Designing a minibinder against a Burkholderia response regulator

An arginine caps a short strand of our target, lending a positive charge to a site lined largely with nonpolar side chains. The target is a response regulator transcription factor from the Burkholderia cepacia complex, possibly a single domain of it, and the binder is a 70-residue miniprotein.

Target sequence: MACYDNRGKPYKTVSRENTRFAMRPDYQPIRVVILDDHAVVQHGITTYLTEKTDIEVAASFEKSRDLIRWLEANHADVVLLDYTLGPNEIDGVNLIKLVNTRFLDSRILMTSSNDSPATVNVTIRAGALGFLRKSEALGELANAIRVVAKT

Starting binder: MEKYELDENDYAFVVINGELRPYGAVDIARKNGIDPTSDDALEKVLEVMRKLEKEGKITGPWFYVRRRRR

All structures and binding outcomes here are computed, and none has been measured. Each mutant is made from the best design so far, called the reference, and compared with it.

The L46F/R66F mutant is predicted to fall far short of the reference. In the binder, Leu46 of the second helix rests on target Pro117 and Val120, while loop residue Arg66 lies against target Ile124 and makes a backbone hydrogen bond with Leu129. The mutant has no reliable pose. The rings may fit poorly, but we cannot separate their effects.

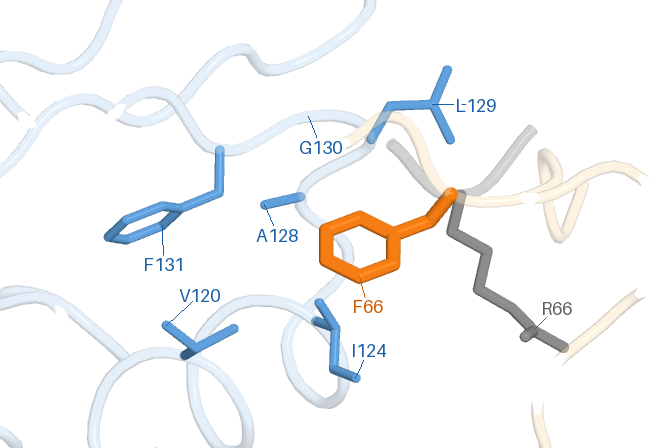
R66F near target Ile124 and Leu129, with the old side chain gray, the new one orange and target residues blue. Dashes in these pictures mark polar contacts in a single prediction; some don't hold up in repeat predictions, and the text doesn't count them.

Set against the reference, G60I/F63Y is a stronger binder in the model. Both positions lie in the binder's third strand. Gly60 has no stable contact, whereas Ile60 hydrogen-bonds through its backbone to target Arg133. Phe63 lies on target Leu132, Asn143, Ala144 and Val147; Tyr63 instead meets Val120, Phe131 and Arg133, and pairs its backbone with Phe131, as binder Tyr64 did before.

The strand appears to slide by one residue. Binder Trp62 now reaches target Leu132 and Glu140, and binder Pro61 pairs with the Arg133 backbone, although binder Phe13 and Leu20 lose contacts. Better strand pairing may explain the gain, which we cannot assign to either substitution alone. This mutant becomes the reference.

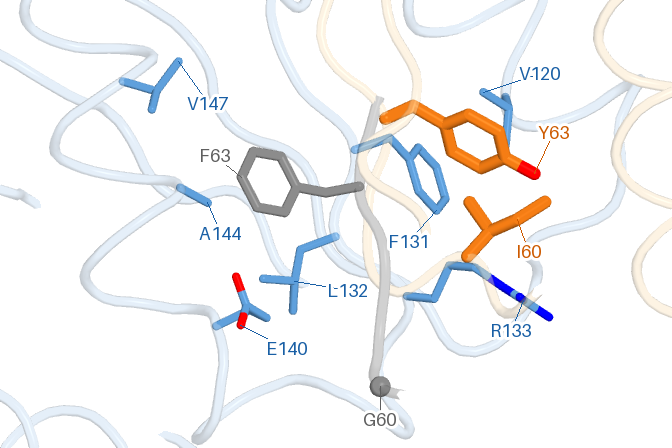
G60I/F63Y beside target Val120, Phe131, Leu132 and Arg133.

In the F13R mutant, the binder's predicted hold is weaker. Phe13, in the binder's first strand, has no lasting target contact, and arginine adds a salt bridge to target Glu140. However, the pose moves, separating binder Trp62 from Glu140 and binder Tyr63 from target Arg133. The new charge pair apparently does not repay the lost packing.

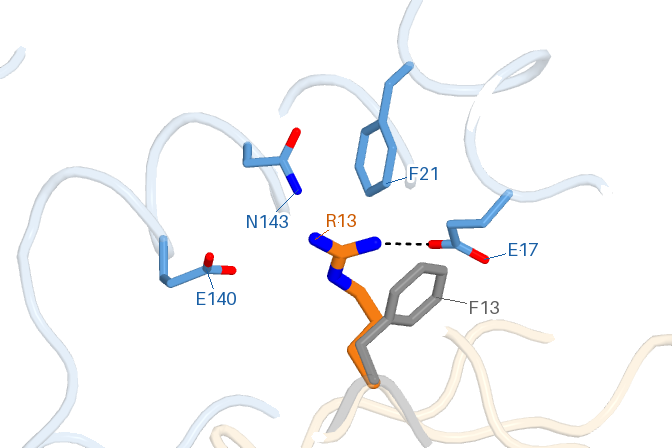
F13R near target Glu140 and Asn143, with the old binder laid onto the new pose.

Predicted binding after Y4H/R70P is much weaker. Binder loop residue Tyr4 covers target Ile124 and Arg125, but the smaller histidine only grazes Arg125. At the binder's far end, proline gives up Arg70's faint contact with target Asn100. The salt bridge from binder Asp39 to Arg125 also disappears. Tyr4 is the likelier source of the loss, though it is not tested alone.

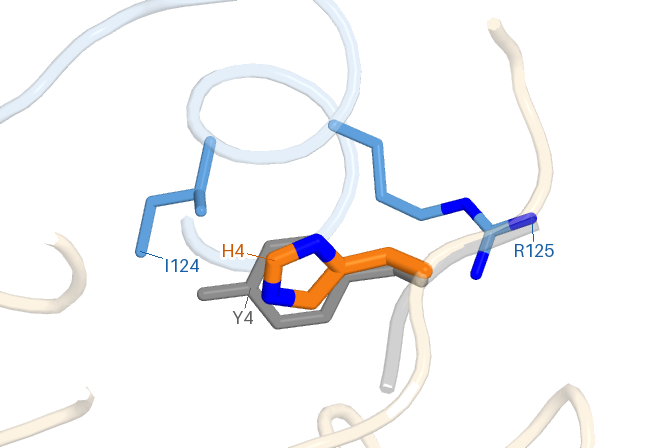
Y4H beside target Ile124 and Arg125.

According to the model, E2D probably leaves affinity about the same. This binder loop position hydrogen-bonds to target Arg125 through its backbone, which either acidic residue can do. The reference keeps Glu2.

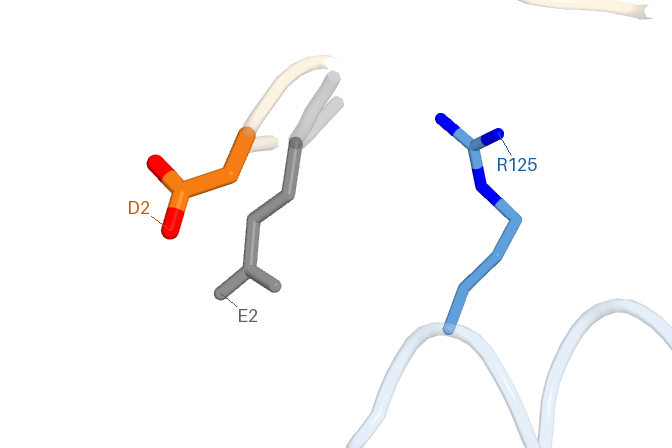
E2D beside target Arg125.

E53R amounts to a large loss for predicted binding. Glu53, in the binder's second helix, forms a salt bridge with target Arg133. Arginine bridges to target Asp115 instead, but brings a positive charge close to Arg133, and binder Arg50 loses its own bonds to Asp115. The original arrangement, with a separate partner for each target charge, seems the better match.

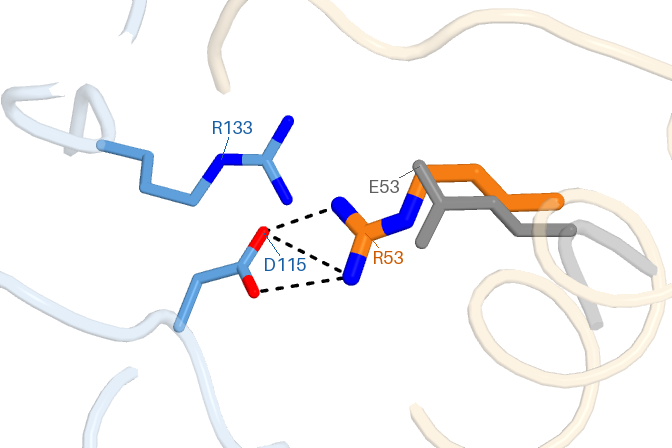
E53R with target Asp115 and Arg133.

The W62A/Y64D mutant is computed to underperform the reference by a wide margin. On the binder's third strand, Trp62 covers target Leu132, Ala144 and Val147 and hydrogen-bonds to Glu140. Tyr64 lies on target Val147 and hydrogen-bonds to Thr151. With both rings gone, no dependable pose emerges, plausibly because a methyl group and a carboxylate cannot cover this mostly nonpolar surface.

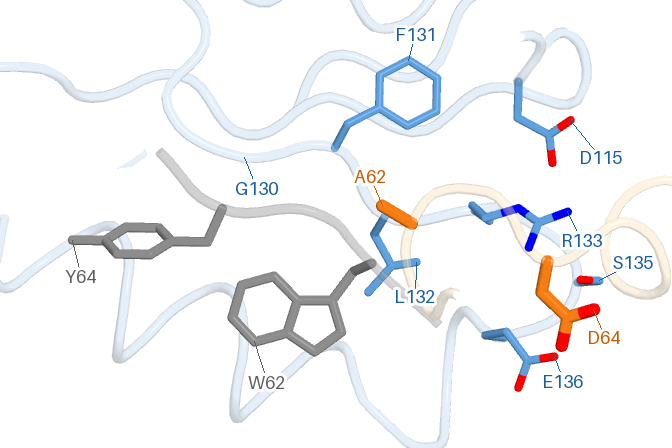
W62A/Y64D laid onto the earlier design's pose, near target Phe131, Leu132 and Arg133.

Compared with the reference, Y63L is expected to be a far weaker binder. Leucine keeps the backbone pairing with target Phe131 but loses the tyrosine's packing against Val120, Phe131 and Arg133. Binder Tyr64 also loses its hydrogen bond to target Thr151. Being nonpolar is apparently not enough here.

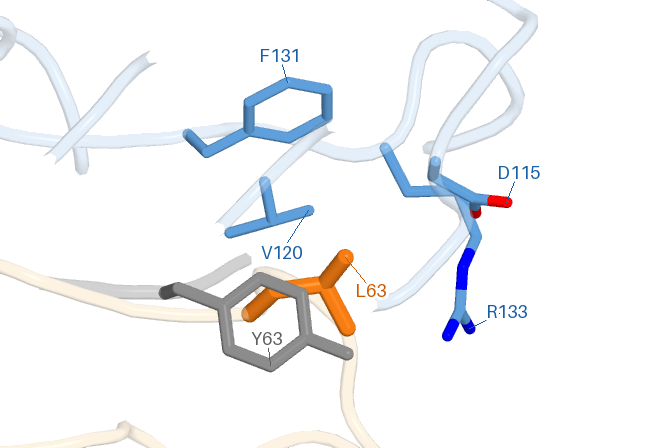
Y63L among target Val120, Phe131 and Arg133.

With A25M, the modelled hold on the target is stronger. Neither alanine nor methionine at this position in the binder's first helix keeps a target contact, and binder Tyr63 actually stops packing against target Phe131 and Arg133. The contacts do not explain the gain. A25M joins the reference.

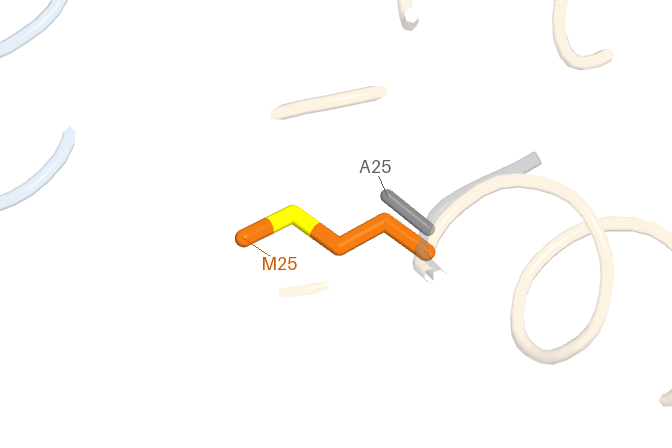
A25M, with no target residue close enough to be drawn.

Binding after Y63Q is predicted to be far weaker. Glutamine keeps the backbone bond to target Phe131, but trades the ring's contact with Val120 for a hydrogen bond to Asp115. The pose shifts, and binder Trp62 and Tyr64 leave target Glu140 and Val147, respectively. As with leucine, the missing ring may unsettle the neighboring residues.

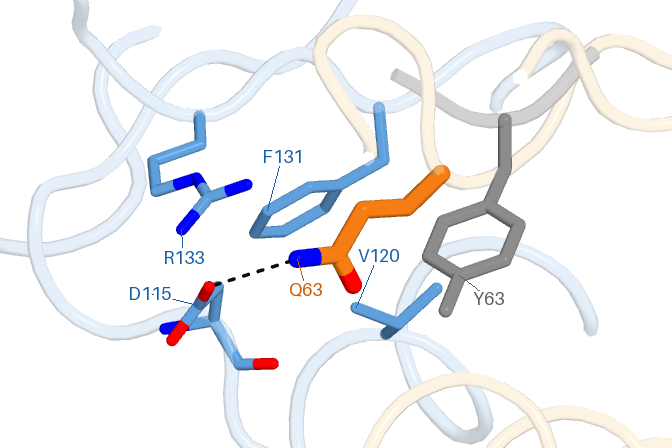
Y63Q near target Asp115, Val120 and Phe131.

The model suggests that W62R sharply lowers affinity. Arginine could in principle pair with target Glu140, the tryptophan's hydrogen-bond partner, yet no trustworthy pose results. A flexible, charged chain is presumably a poor cover for target Leu132, Ala144 and Val147.

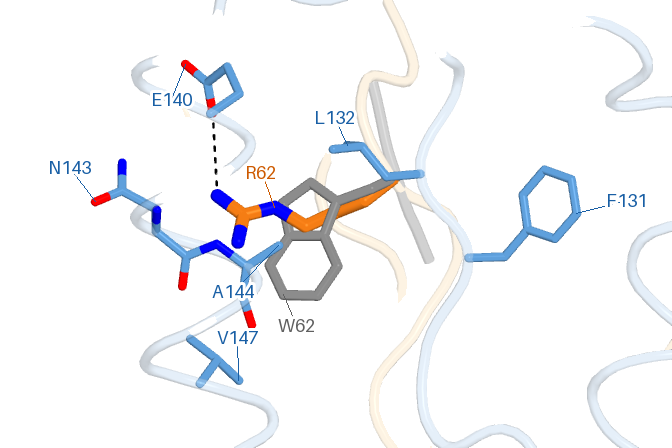
W62R near target Leu132, Glu140, Ala144 and Val147.

W62E counts as a heavy loss for computed binding. The opposite charge likewise leaves no credible pose. Glutamate might repel target Glu140, but the explanation that fits every replacement at binder position 62 is the loss of a broad aromatic surface.

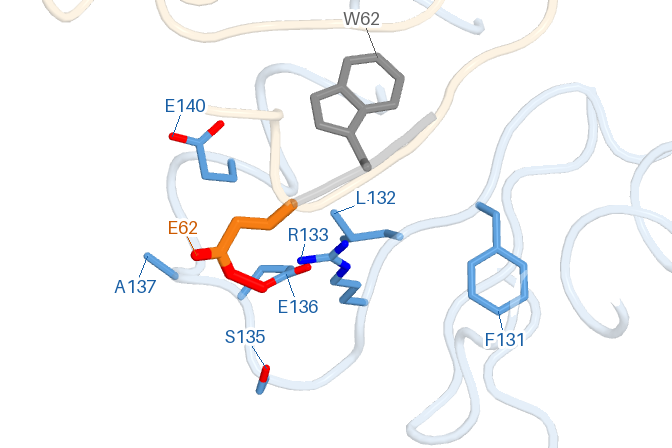
W62E near target Leu132, Arg133 and Glu140.

Predicted binding for D40W/L42N trails the reference badly. Binder loop residue Asp40 only brushes target Arg125, while Leu42 in the second helix sits against target Asn121 and Ile124. The model cannot place this mutant with confidence. Making Leu42 polar probably spoils its packing, although the bulky tryptophan may contribute.

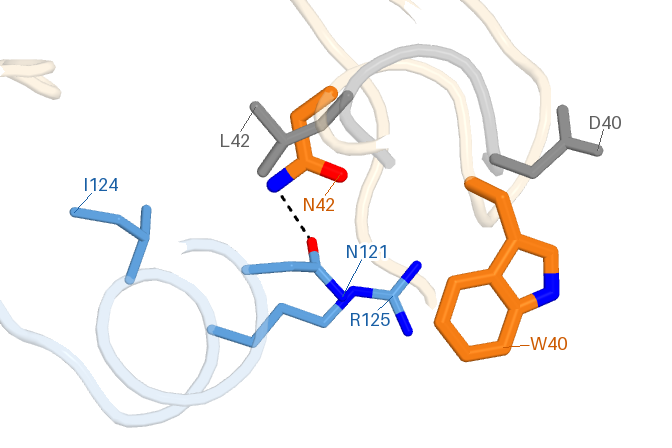
D40W/L42N near target Asn121, Ile124 and Arg125.

Next to the reference, V65L is a much weaker binder by prediction. Val65, just past the binder's third strand, nestles against target Ile124 and Leu129. Leucine retains the Ile124 contact and the backbone bond to Leu129 but no longer packs against Leu129, and binder Arg67 loses a hydrogen bond to the Ile124 backbone. Valine's compact, beta-branched shape may suit this spot better.

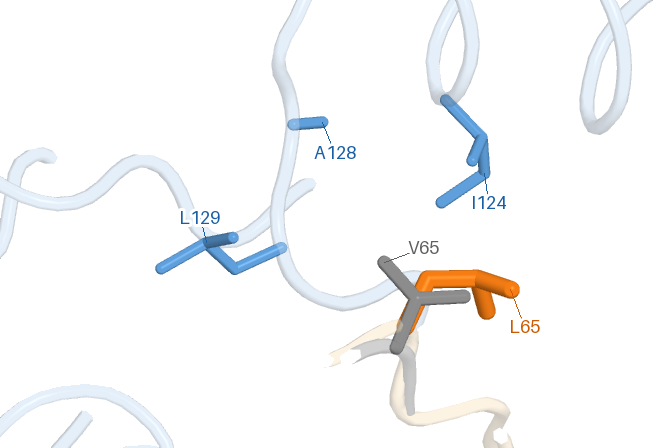
V65L beside target Ile124, Ala128 and Leu129.

In the Y63F mutant, the computed hold is weaker. Phenylalanine preserves both the contact with target Val120 and the pairing with Phe131, so the cost is smaller than with leucine or glutamine. Still, binder Trp62 stops packing on target Glu140, and binder Arg67 loses its bond to target Ile124. The hydroxyl seems to help, though no direct contact shows why.

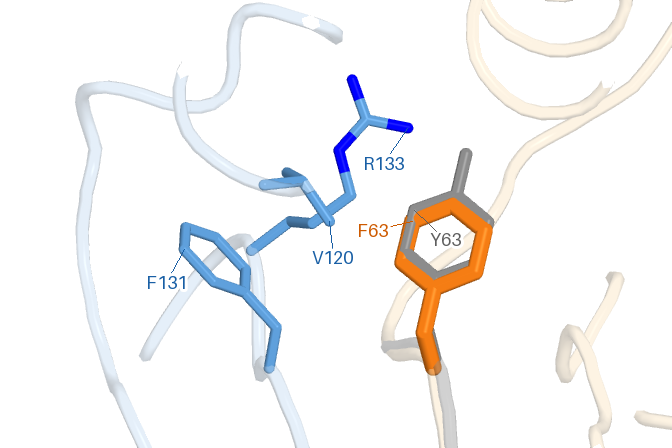
Y63F among target Val120, Phe131 and Arg133.

Modelled binding after P61I is stronger. Pro61, in the binder's third strand, touches target Glu136 and pairs with the Arg133 backbone. Isoleucine keeps the pairing and packs instead against target Asp5, Tyr11 and Glu140. Binder Val15 and Leu20 also gather around Tyr11, and binder Gly18 makes a backbone bond with target Lys12. Isoleucine suits strands and probably helps draw the target's N-terminal loop into the interface, and it is carried forward.

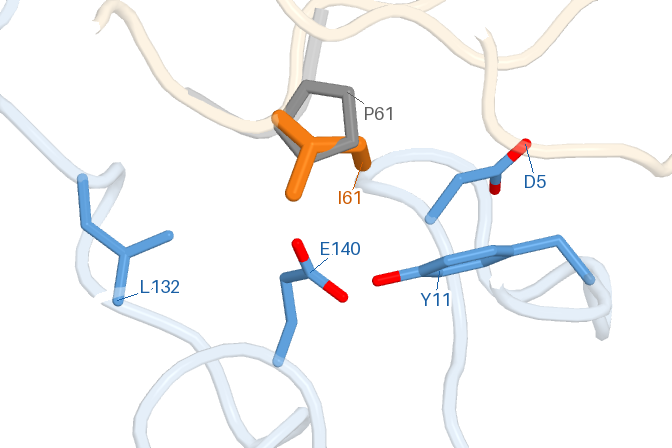
P61I with target Asp5, Tyr11 and Glu140, the old binder laid onto the new pose.

The best design therefore carries A25M/G60I/P61I/F63Y. It has a confidently modelled interface and is predicted to bind far better than the starting design.

Final binder: MEKYELDENDYAFVVINGELRPYGMVDIARKNGIDPTSDDALEKVLEVMRKLEKEGKITIIWYYVRRRRR

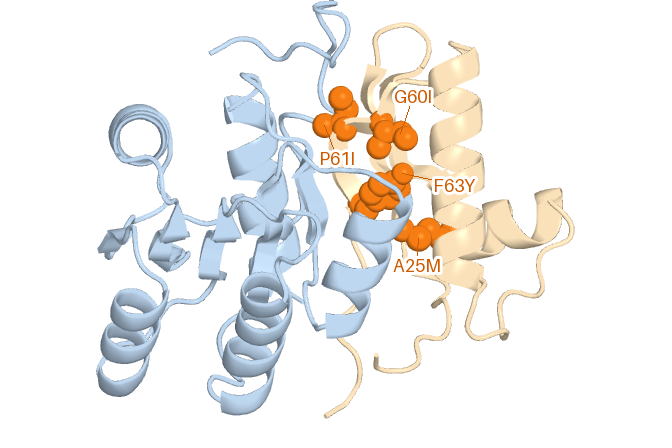
The final complex, target pale blue and binder pale orange, with side chains that differ from the start as orange spheres.

For this target, the predictions favor a binder that pairs its backbone with target Leu129, Phe131 and Arg133. Along that binder segment, they favor isoleucine at 61 toward target Tyr11, tryptophan at 62 over target Leu132, Ala144 and Val147, tyrosine at 63 against target Val120, and valine at 65 against target Ile124 and Leu129. Binder Glu53 and Arg50 complement target Arg133 and Asp115. Binder Tyr4, Leu42, Leu46 and Tyr64 supply further packing and Ile60 rests on target Arg133, though these are tested only in paired substitutions.

The predictions argue against a charge at binder position 62, a nonaromatic residue at 63, leucine at 65, and any new salt bridge or hydrogen bond that comes at the expense of established packing or charge pairs.